How can a protein grip a surface where greasy side chains lie among charged ones? It must cover the nonpolar groups without stranding the charges or backbone groups that would otherwise bond to water. Here a nanobody faces that problem on ThiS, a thiamine biosynthesis protein from Streptomycetaceae. All structures and binding effects below are model predictions, not experimental findings.

Target sequence: MTSTVPTRRGPQEGPVRVSVNGEPRLVPPGLSLAALVADLTTASCGVAAALNEAVVPRGQWETTVLGDGDRVEVLTAVQGG

Starting nanobody: QVQLQESGGGLVQAGGSLRLSCAASGRTSSIKSVGWFRQAPGKEREFVATVSLTFDLRVYADFVKGRFTLSRDNAKNMVYLQMNSLKPEDTAVYYCGASRRNFIGDGPEGYDYWGQGTQVTVSS

Folding the sequences together gives this model.
């Protein structure tokens, strides 16, 4: 079940809406890809991330800022259970 | 393992106020977000408000229109929902939920733990 979340839609001072592996998420404005990935996994290696279908090298995660409508895919080398 | 307990519900006349509390116990250091949902008889559980505890990101449902305010007391592991200007259509069981993630959506699927609910009844 999906509910509609009303957010302020004026100047982009409210939460930013992204998707992570197809699931909607609400993040603060200015959040980096690095911070988002750290919320998803504690793994220090074997993690890849793509933004809008383009792979983002690990060294760029901290400088990559998420925007409204961004699609993030996070993959780990660990086999899921 | 985390346990959540809501309190503060009750009967109030339209225009009145209530403050709901969500008390967390157990391994509370794992909680990154807390949210409030409500469910009226015959309806689906509806998003009310959420806060990301690390980032203090607060999101409210549109029907709230400034009437409800989230606050928290980290020392007591408490999150509060101050509800003002209550209307009969606010009548519902209110549930708090908690997530181990900072960044979740506005749906119930993002929450790992739920309380048992507290009844709010607003008479006209």
């Amino acid at each position: 079940m999906t509910s509609t979340v009303p957010t302020r839609r004026g100047p982009q001072e409210g939460p930013v809406r992204v998707s992570v592996n197809g699931e909607p998420r609400l993040v603060p404005p200015g959040l980096s890809l690095a911070a988002l990935v750290a919320d998803l996994t504690t793994a220090s290696c074997g993690v890849a991330a793509a933004l809008n279908e383009a792979v983002v090298p690990r060294g760029q995660w901290e400088t990559t800022v998420l925007g409204d409508g961004d699609r993030v895919e996070v993959l780990t080398a660990v086999q899921g259970g | 393992q985390v346990q959540l307990q809501e309190s503060g519900g009750g009967l109030v006349q339209a225009g009145g106020s209530l403050r709901l509390s969500c008390a967390a116990s157990g391994r509370t250091s794992s909680i990154k977000s807390v949210g409030w949902f409500r469910q009226a008889p015959g309806k689906e559980r509806e998003f009310v408000a959420t806060v990301s505890l690390t980032f203090d990101l607060r999101v409210y449902a549109d029907f709230v229109k400034g009437r409800f305010t989230l606050s928290r007391d980290n020392a007591k592991n408490m999150v509060y929902l101050q509800m003002n200007s209550l209307k009969p259509e606010d009548t519902a069981v209110y549930y708090c939920g908690a997530s181990r993630r900072n960044f979740i959506g506005d749906g119930p699927e993002g929450y790992d733990y739920w309380g048992q609910g507290t009844q709010v009844t607003v008479s006209s």

Numbering is sequential along each chain, not by an antibody scheme. Residues cited up to 40 are the target's. Those from 52 onward are the binder's, with 52–59 in its CDR2 loop and 101–108 in CDR3. Each step modifies the parent, the best design so far, and is compared with it. The parent stays unless a successor is named.

## Step 1: position 102

What follows Asn102→Ile, where asparagine packs against target Asp39 and hydrogen-bonds to it through both side chain and backbone?

Predicted binding is weaker. Isoleucine keeps the packing and backbone bond, but its hydrocarbon side chain cannot hydrogen-bond, which probably explains the loss.

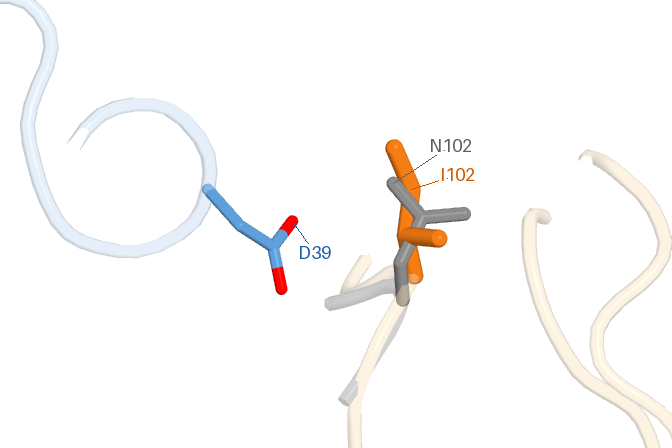
Asn102→Ile beside Asp39, with the old side chain gray, the new one orange and target residues blue, as in all close-ups. Only one of the repeated predictions is pictured each time, with dashes for its possible hydrogen bonds; the description keeps to bonds found in a majority of the models.

## Step 2: positions 57, 104 and 106

Leu57 rests on target Val27 and Pro28, Ile104 pairs backbones with Leu26, and Asp106 grazes Leu26. How does Leu57→Phe + Ile104→Tyr + Asp106→Tyr fare?

Computed binding goes down. Phe57 adds Pro15 and Leu26, and Tyr106 lies against Leu26, but Tyr104 loses the backbone bond. That loss may outweigh the added packing, though no replacement is isolated.

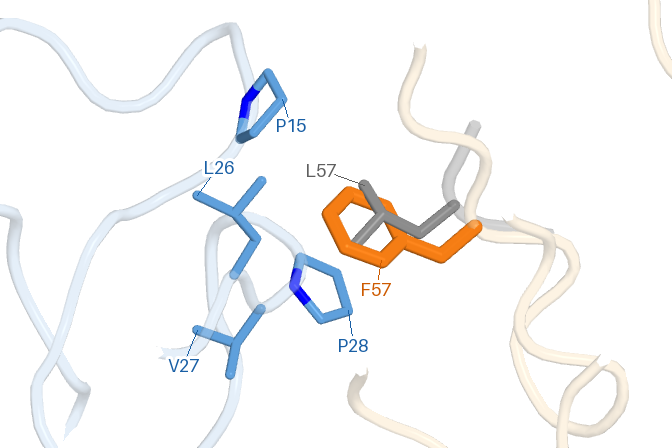
Leu57→Phe with target Pro15, Leu26, Val27 and Pro28.

## Step 3: positions 103 and 105

Phe103 contacts target Val27, Pro28, Leu31, Leu36 and Asp39, with backbone bonds to Arg25 and Asp39, while Gly105 bonds to Pro24's backbone. What does Phe103→Met + Gly105→Arg do?

The modelled interaction gets much weaker. No reliable pose emerges, so contacts cannot show which replacement is responsible.

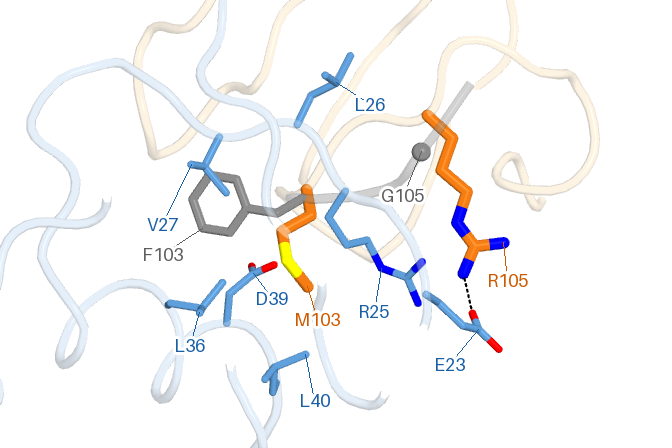
Phe103→Met + Gly105→Arg near target Glu23, Arg25, Leu36 and Asp39.

## Step 4: positions 103, 104 and 105

What about Phe103→Gly + Ile104→Leu + Gly105→Ala, which alters that widely contacting ring and the residues bonded to target Leu26 and Pro24?

It is predicted to bind far more weakly, in an uncertain position. Removing the ring plausibly leaves a gap, but its neighbors may contribute.

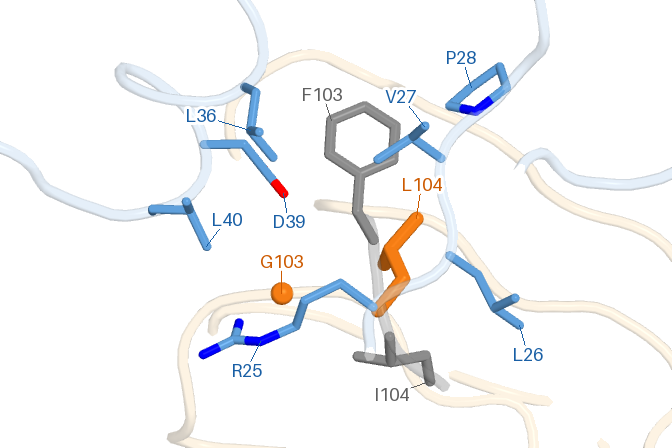
Phe103→Gly + Ile104→Leu near target Leu26, Val27, Leu36 and Asp39.

## Step 5: positions 104, 105 and 108

Ile104 and Gly105 bond to the target's strand, while Pro108 has no lasting contact. How does Ile104→Leu + Gly105→Asp + Pro108→Leu compare?

Computed binding goes down sharply, and the pose is unresolved. Glycine and proline both shape backbones, so the loop may be distorted.

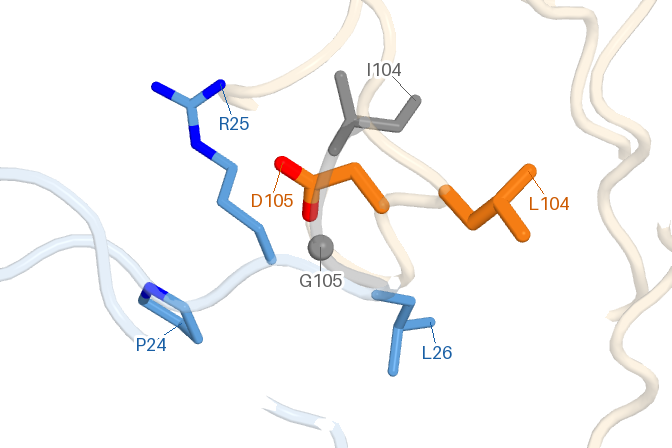
Ile104→Leu + Gly105→Asp laid onto the parent's pose, beside target Pro24, Arg25 and Leu26.

## Step 6: position 105

What does Gly105→Arg do alone, at the backbone link to target Pro24?

It is predicted to diminish binding greatly, leaving no dependable pose. This parent may lack room for arginine there, and this replacement could by itself account for step 3.

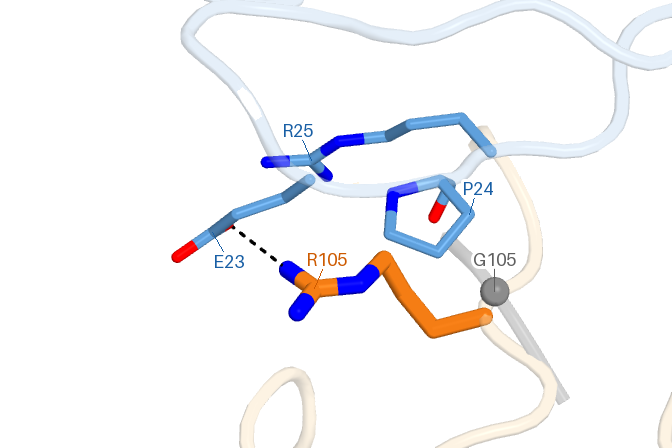
Gly105→Arg near target Glu23, Pro24 and Arg25.

## Step 7: positions 101, 103 and 106

Arg101 bonds to the backbone of target Asp39 and Leu40 and lies near the likewise positive Arg25. Phe103 lies between strand and helix, and Asp106 brushes Leu26. What comes of Arg101→Tyr + Phe103→Met + Asp106→Glu?

Predicted binding is stronger, and this becomes the parent. The pose shifts: Tyr101 lies against Asp39 and Leu40, while Met103 meets Val20, Arg25, Asp39 and Leu40. Glu106 and Ile104 now pack against Leu26, and Asn102 loses its Asp39 packing but keeps its hydrogen bonds. Relieved repulsion and a flexible methionine may both help, but credit cannot be divided.

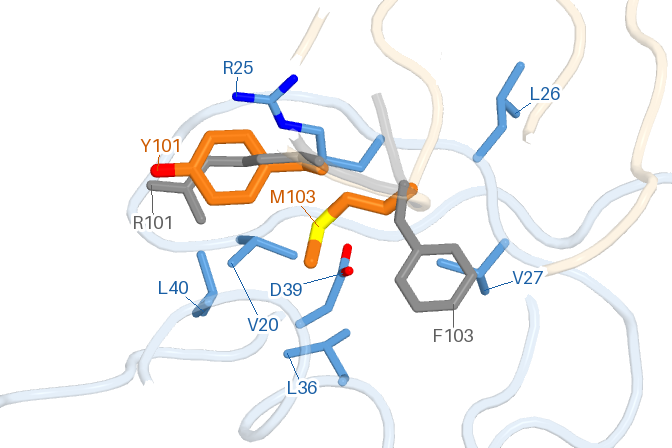
Phe103→Met + Arg101→Tyr with target Val20, Arg25, Asp39 and Leu40.

## Step 8: positions 102 and 104

Asn102 hydrogen-bonds to target Asp39, and Ile104 both bonds to and covers Leu26. What is the effect of Asn102→Phe + Ile104→Thr?

The variant is predicted to bind much more weakly and cannot be placed reliably. Losing a hydrogen-bonding amide, nonpolar bulk, or both could explain this.

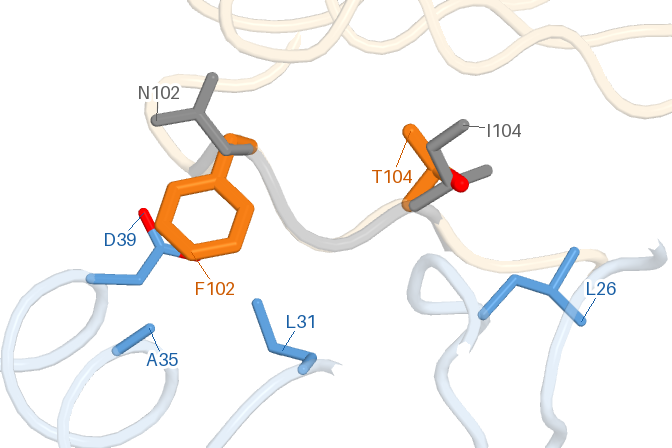
Asn102→Phe + Ile104→Thr near target Leu26, Leu31, Ala35 and Asp39.

## Step 9: positions 57 and 103

Leu57 now touches target Pro15, Val27 and Pro28, and Met103 reaches between Arg25 and Leu40. How does Leu57→Met + Met103→Tyr perform?

Predicted binding is far weaker, with no trustworthy pose. Tyrosine's rigid ring and hydroxyl may fit poorly there, although Met57 could also be responsible.

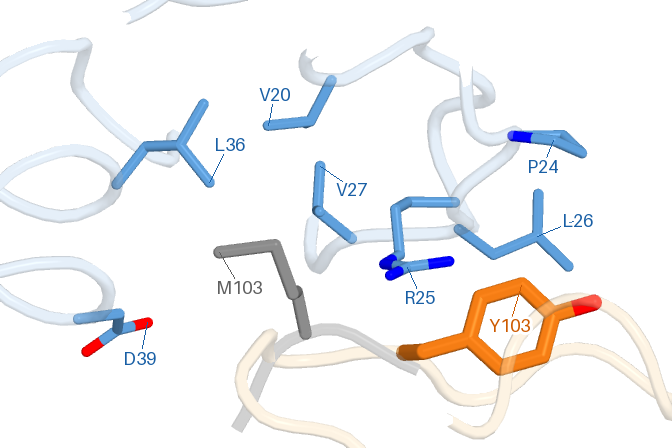
Met103→Tyr near target Val20, Arg25, Leu36 and Asp39.

## Step 10: positions 57 and 101

What if Leu57→Met + Tyr101→Asp alters both that Pro28 contact and the ring on target Asp39 and Leu40?

Computed binding goes down steeply, and placement is uncertain. Asp101 might repel Asp39, but Met57 is shared with step 9 and remains a suspect.

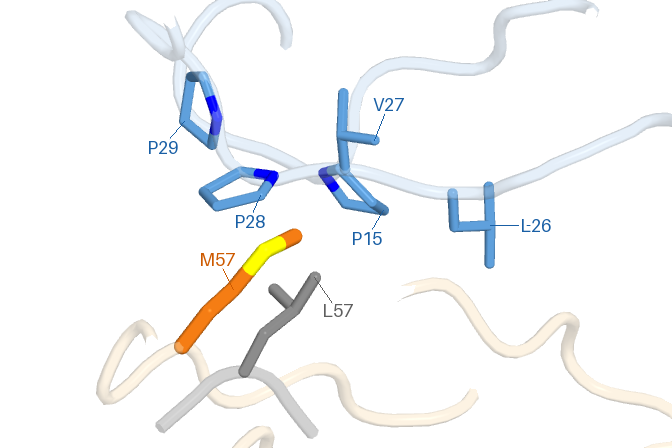
Leu57→Met near target Pro15, Leu26, Val27 and Pro28.

## Step 11: positions 101 and 103

Tyr101 and Met103 both rest on target Asp39 and Leu40. What happens with Tyr101→Asn + Met103→Asp?

The modelled interaction gets far weaker, without a settled pose. Short polar side chains probably cover Leu40 poorly, and aspartate could repel Asp39.

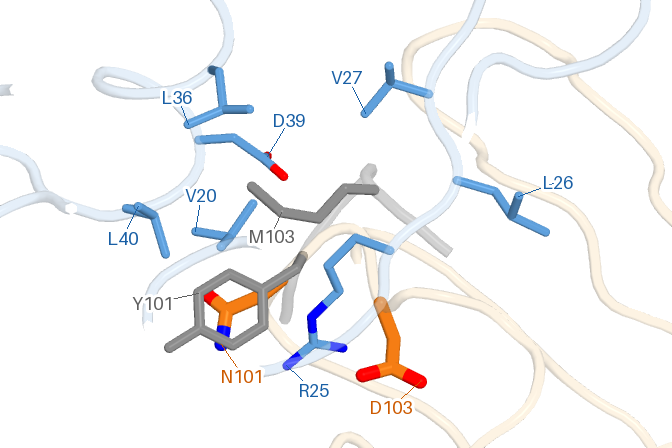
Met103→Asp + Tyr101→Asn laid onto the parent's pose, near target Arg25, Asp39 and Leu40.

## Step 12: position 104

Ile104 meets target Leu26 with both backbone and side chain. What does Ile104→Ser change?

It is predicted to diminish binding severely, and the pose becomes doubtful. Serine has the same backbone groups, which suggests that isoleucine's side chain helps hold the pairing in place.

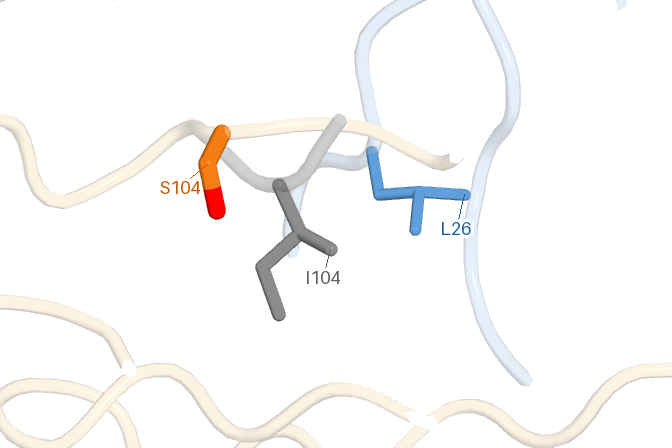
Ile104→Ser beside target Leu26.

## Step 13: position 52

Ser52 has no consistent contact with the target. How does Ser52→Asn turn out?

Predicted binding is much weaker, with no reliable pose. Contacts do not explain this; serine may support the binder's own loop structure.

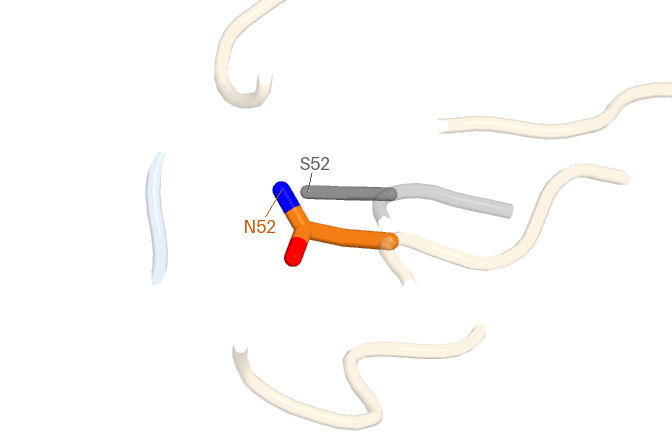
Ser52→Asn, with no target residue close enough to draw.

## Step 14: positions 57 and 104

Leu57 covers target Pro15, Val27 and Pro28, and Ile104 covers Leu26. What results from Leu57→Val + Ile104→Val?

This pair is predicted to bind far more weakly, in an unresolved position. Each side chain loses a carbon, so greasiness without enough reach may be insufficient.

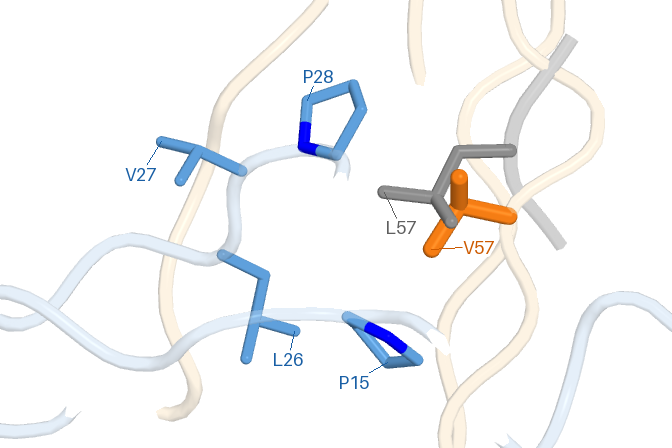
Leu57→Val near target Pro15, Leu26, Val27 and Pro28.

## Step 15: position 102

Asn102 still hydrogen-bonds to target Asp39. What does Asn102→Ile do in the current parent?

Computed binding goes down substantially. Ile102 touches Pro28, Leu31 and Asp39, and Met103 gains Val27, but the side-chain hydrogen bond disappears. Phe55 also loses Leu31, Leu57 loses Val27 and Tyr101 loses Leu40, suggesting that asparagine helps seat both loops.

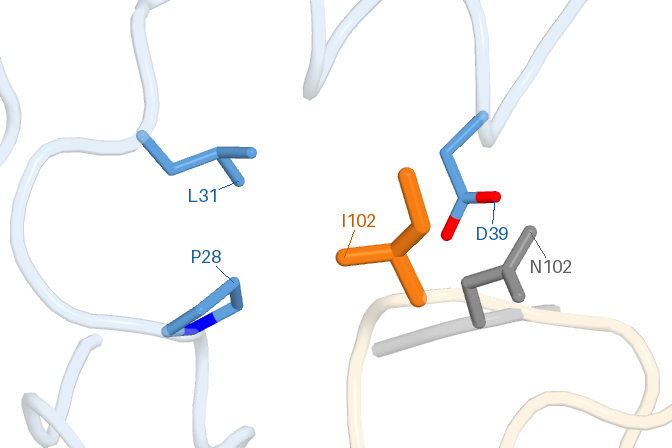
Asn102→Ile with target Pro28, Leu31 and Asp39.

## Step 16: position 105

Gly105 now only skims target Pro24 and Arg25. How does Gly105→Arg fare here?

It is predicted to boost binding and is carried into the new parent. Arg105 forms a salt bridge with Glu23 and lies along Arg25 despite their like charges, while Met103 gains Val27. The reversal from step 6 probably reflects the shifted pose, in which glycine no longer had a backbone bond to lose.

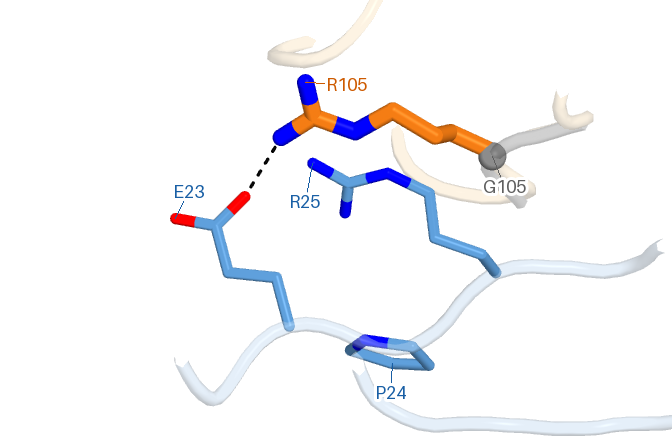
Gly105→Arg with target Glu23, Pro24 and Arg25.

## Step 17: positions 55 and 57

Phe55 lies on target Pro28, Leu31 and Asp39, and Leu57 on Pro15, Val27 and Pro28. What follows Phe55→Trp + Leu57→Phe?

The modelled interaction gets stronger, making this the parent. Trp55 keeps the same partners, and Phe57 adds Leu26. Broader rings probably cover this largely nonpolar patch better, though neither replacement is tested alone.

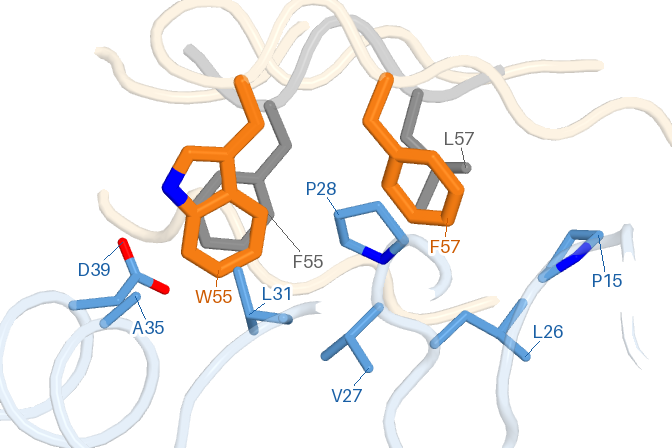
Leu57→Phe + Phe55→Trp with target Pro15, Leu26, Pro28 and Leu31.

## Step 18: position 104

Ile104 still bonds to and packs against target Leu26. What does Ile104→Thr do alone?

Predicted binding is much weaker. Threonine keeps the backbone bond but loses the packing, and Met103 loses Val27. The backbone bond apparently needs a well-fitting nonpolar side chain beside it.

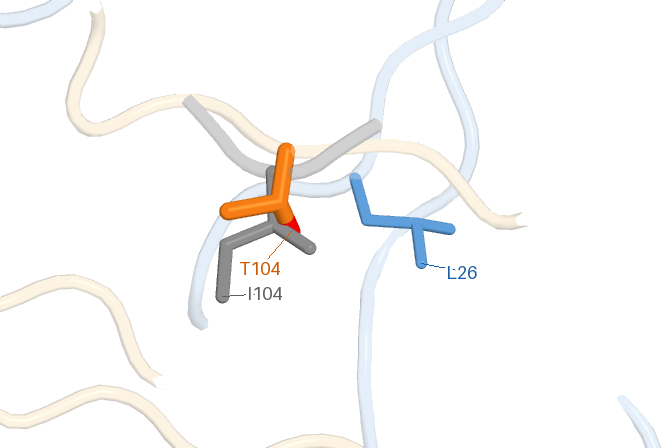
Ile104→Thr beside target Leu26.

## What this target wants

The best design comes from step 17. It is predicted to bind far more tightly than the start, with a confidently modelled interface.

Final nanobody: QVQLQESGGGLVQAGGSLRLSCAASGRTSSIKSVGWFRQAPGKEREFVATVSLTWDFRVYADFVKGRFTLSRDNAKNMVYLQMNSLKPEDTAVYYCGASRYNMIREGPEGYDYWGQGTQVTVSS

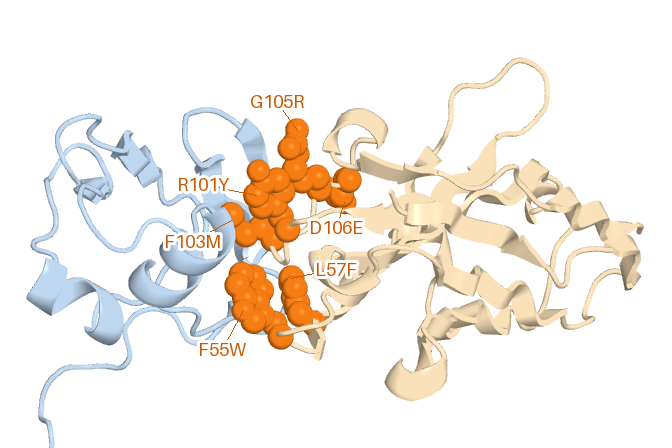
The final complex, with the target pale blue, the binder pale orange and side chains that differ from the start as orange spheres.

The predictions favor a CDR3 that bridges the target's strand and helix. Asn102 supplies a polar partner for Asp39, flexible Met103 reaches Val27, Leu36 and Leu40, and Ile104 combines backbone pairing with nonpolar cover of Leu26. Neutral, aromatic Tyr101 lies on Asp39 and Leu40. In CDR2, the favored rings Trp55 and Phe57 join Val59 over the patch formed by Pro15, Leu26, Val27, Pro28 and Leu31.

Charged residues look more dependent on context. Arg105 helps only in the shifted pose, and in the final model it lies against Arg25 without the Glu23 salt bridge, while Glu106 pairs with target Arg17.

The predictions argue against a hydrophobic residue at 102, a small polar one at 104 and asparagine at 52. Less certainly, since these were tried only in combinations, they also disfavor short polar residues at 101 and 103 and methionine or valine at 57.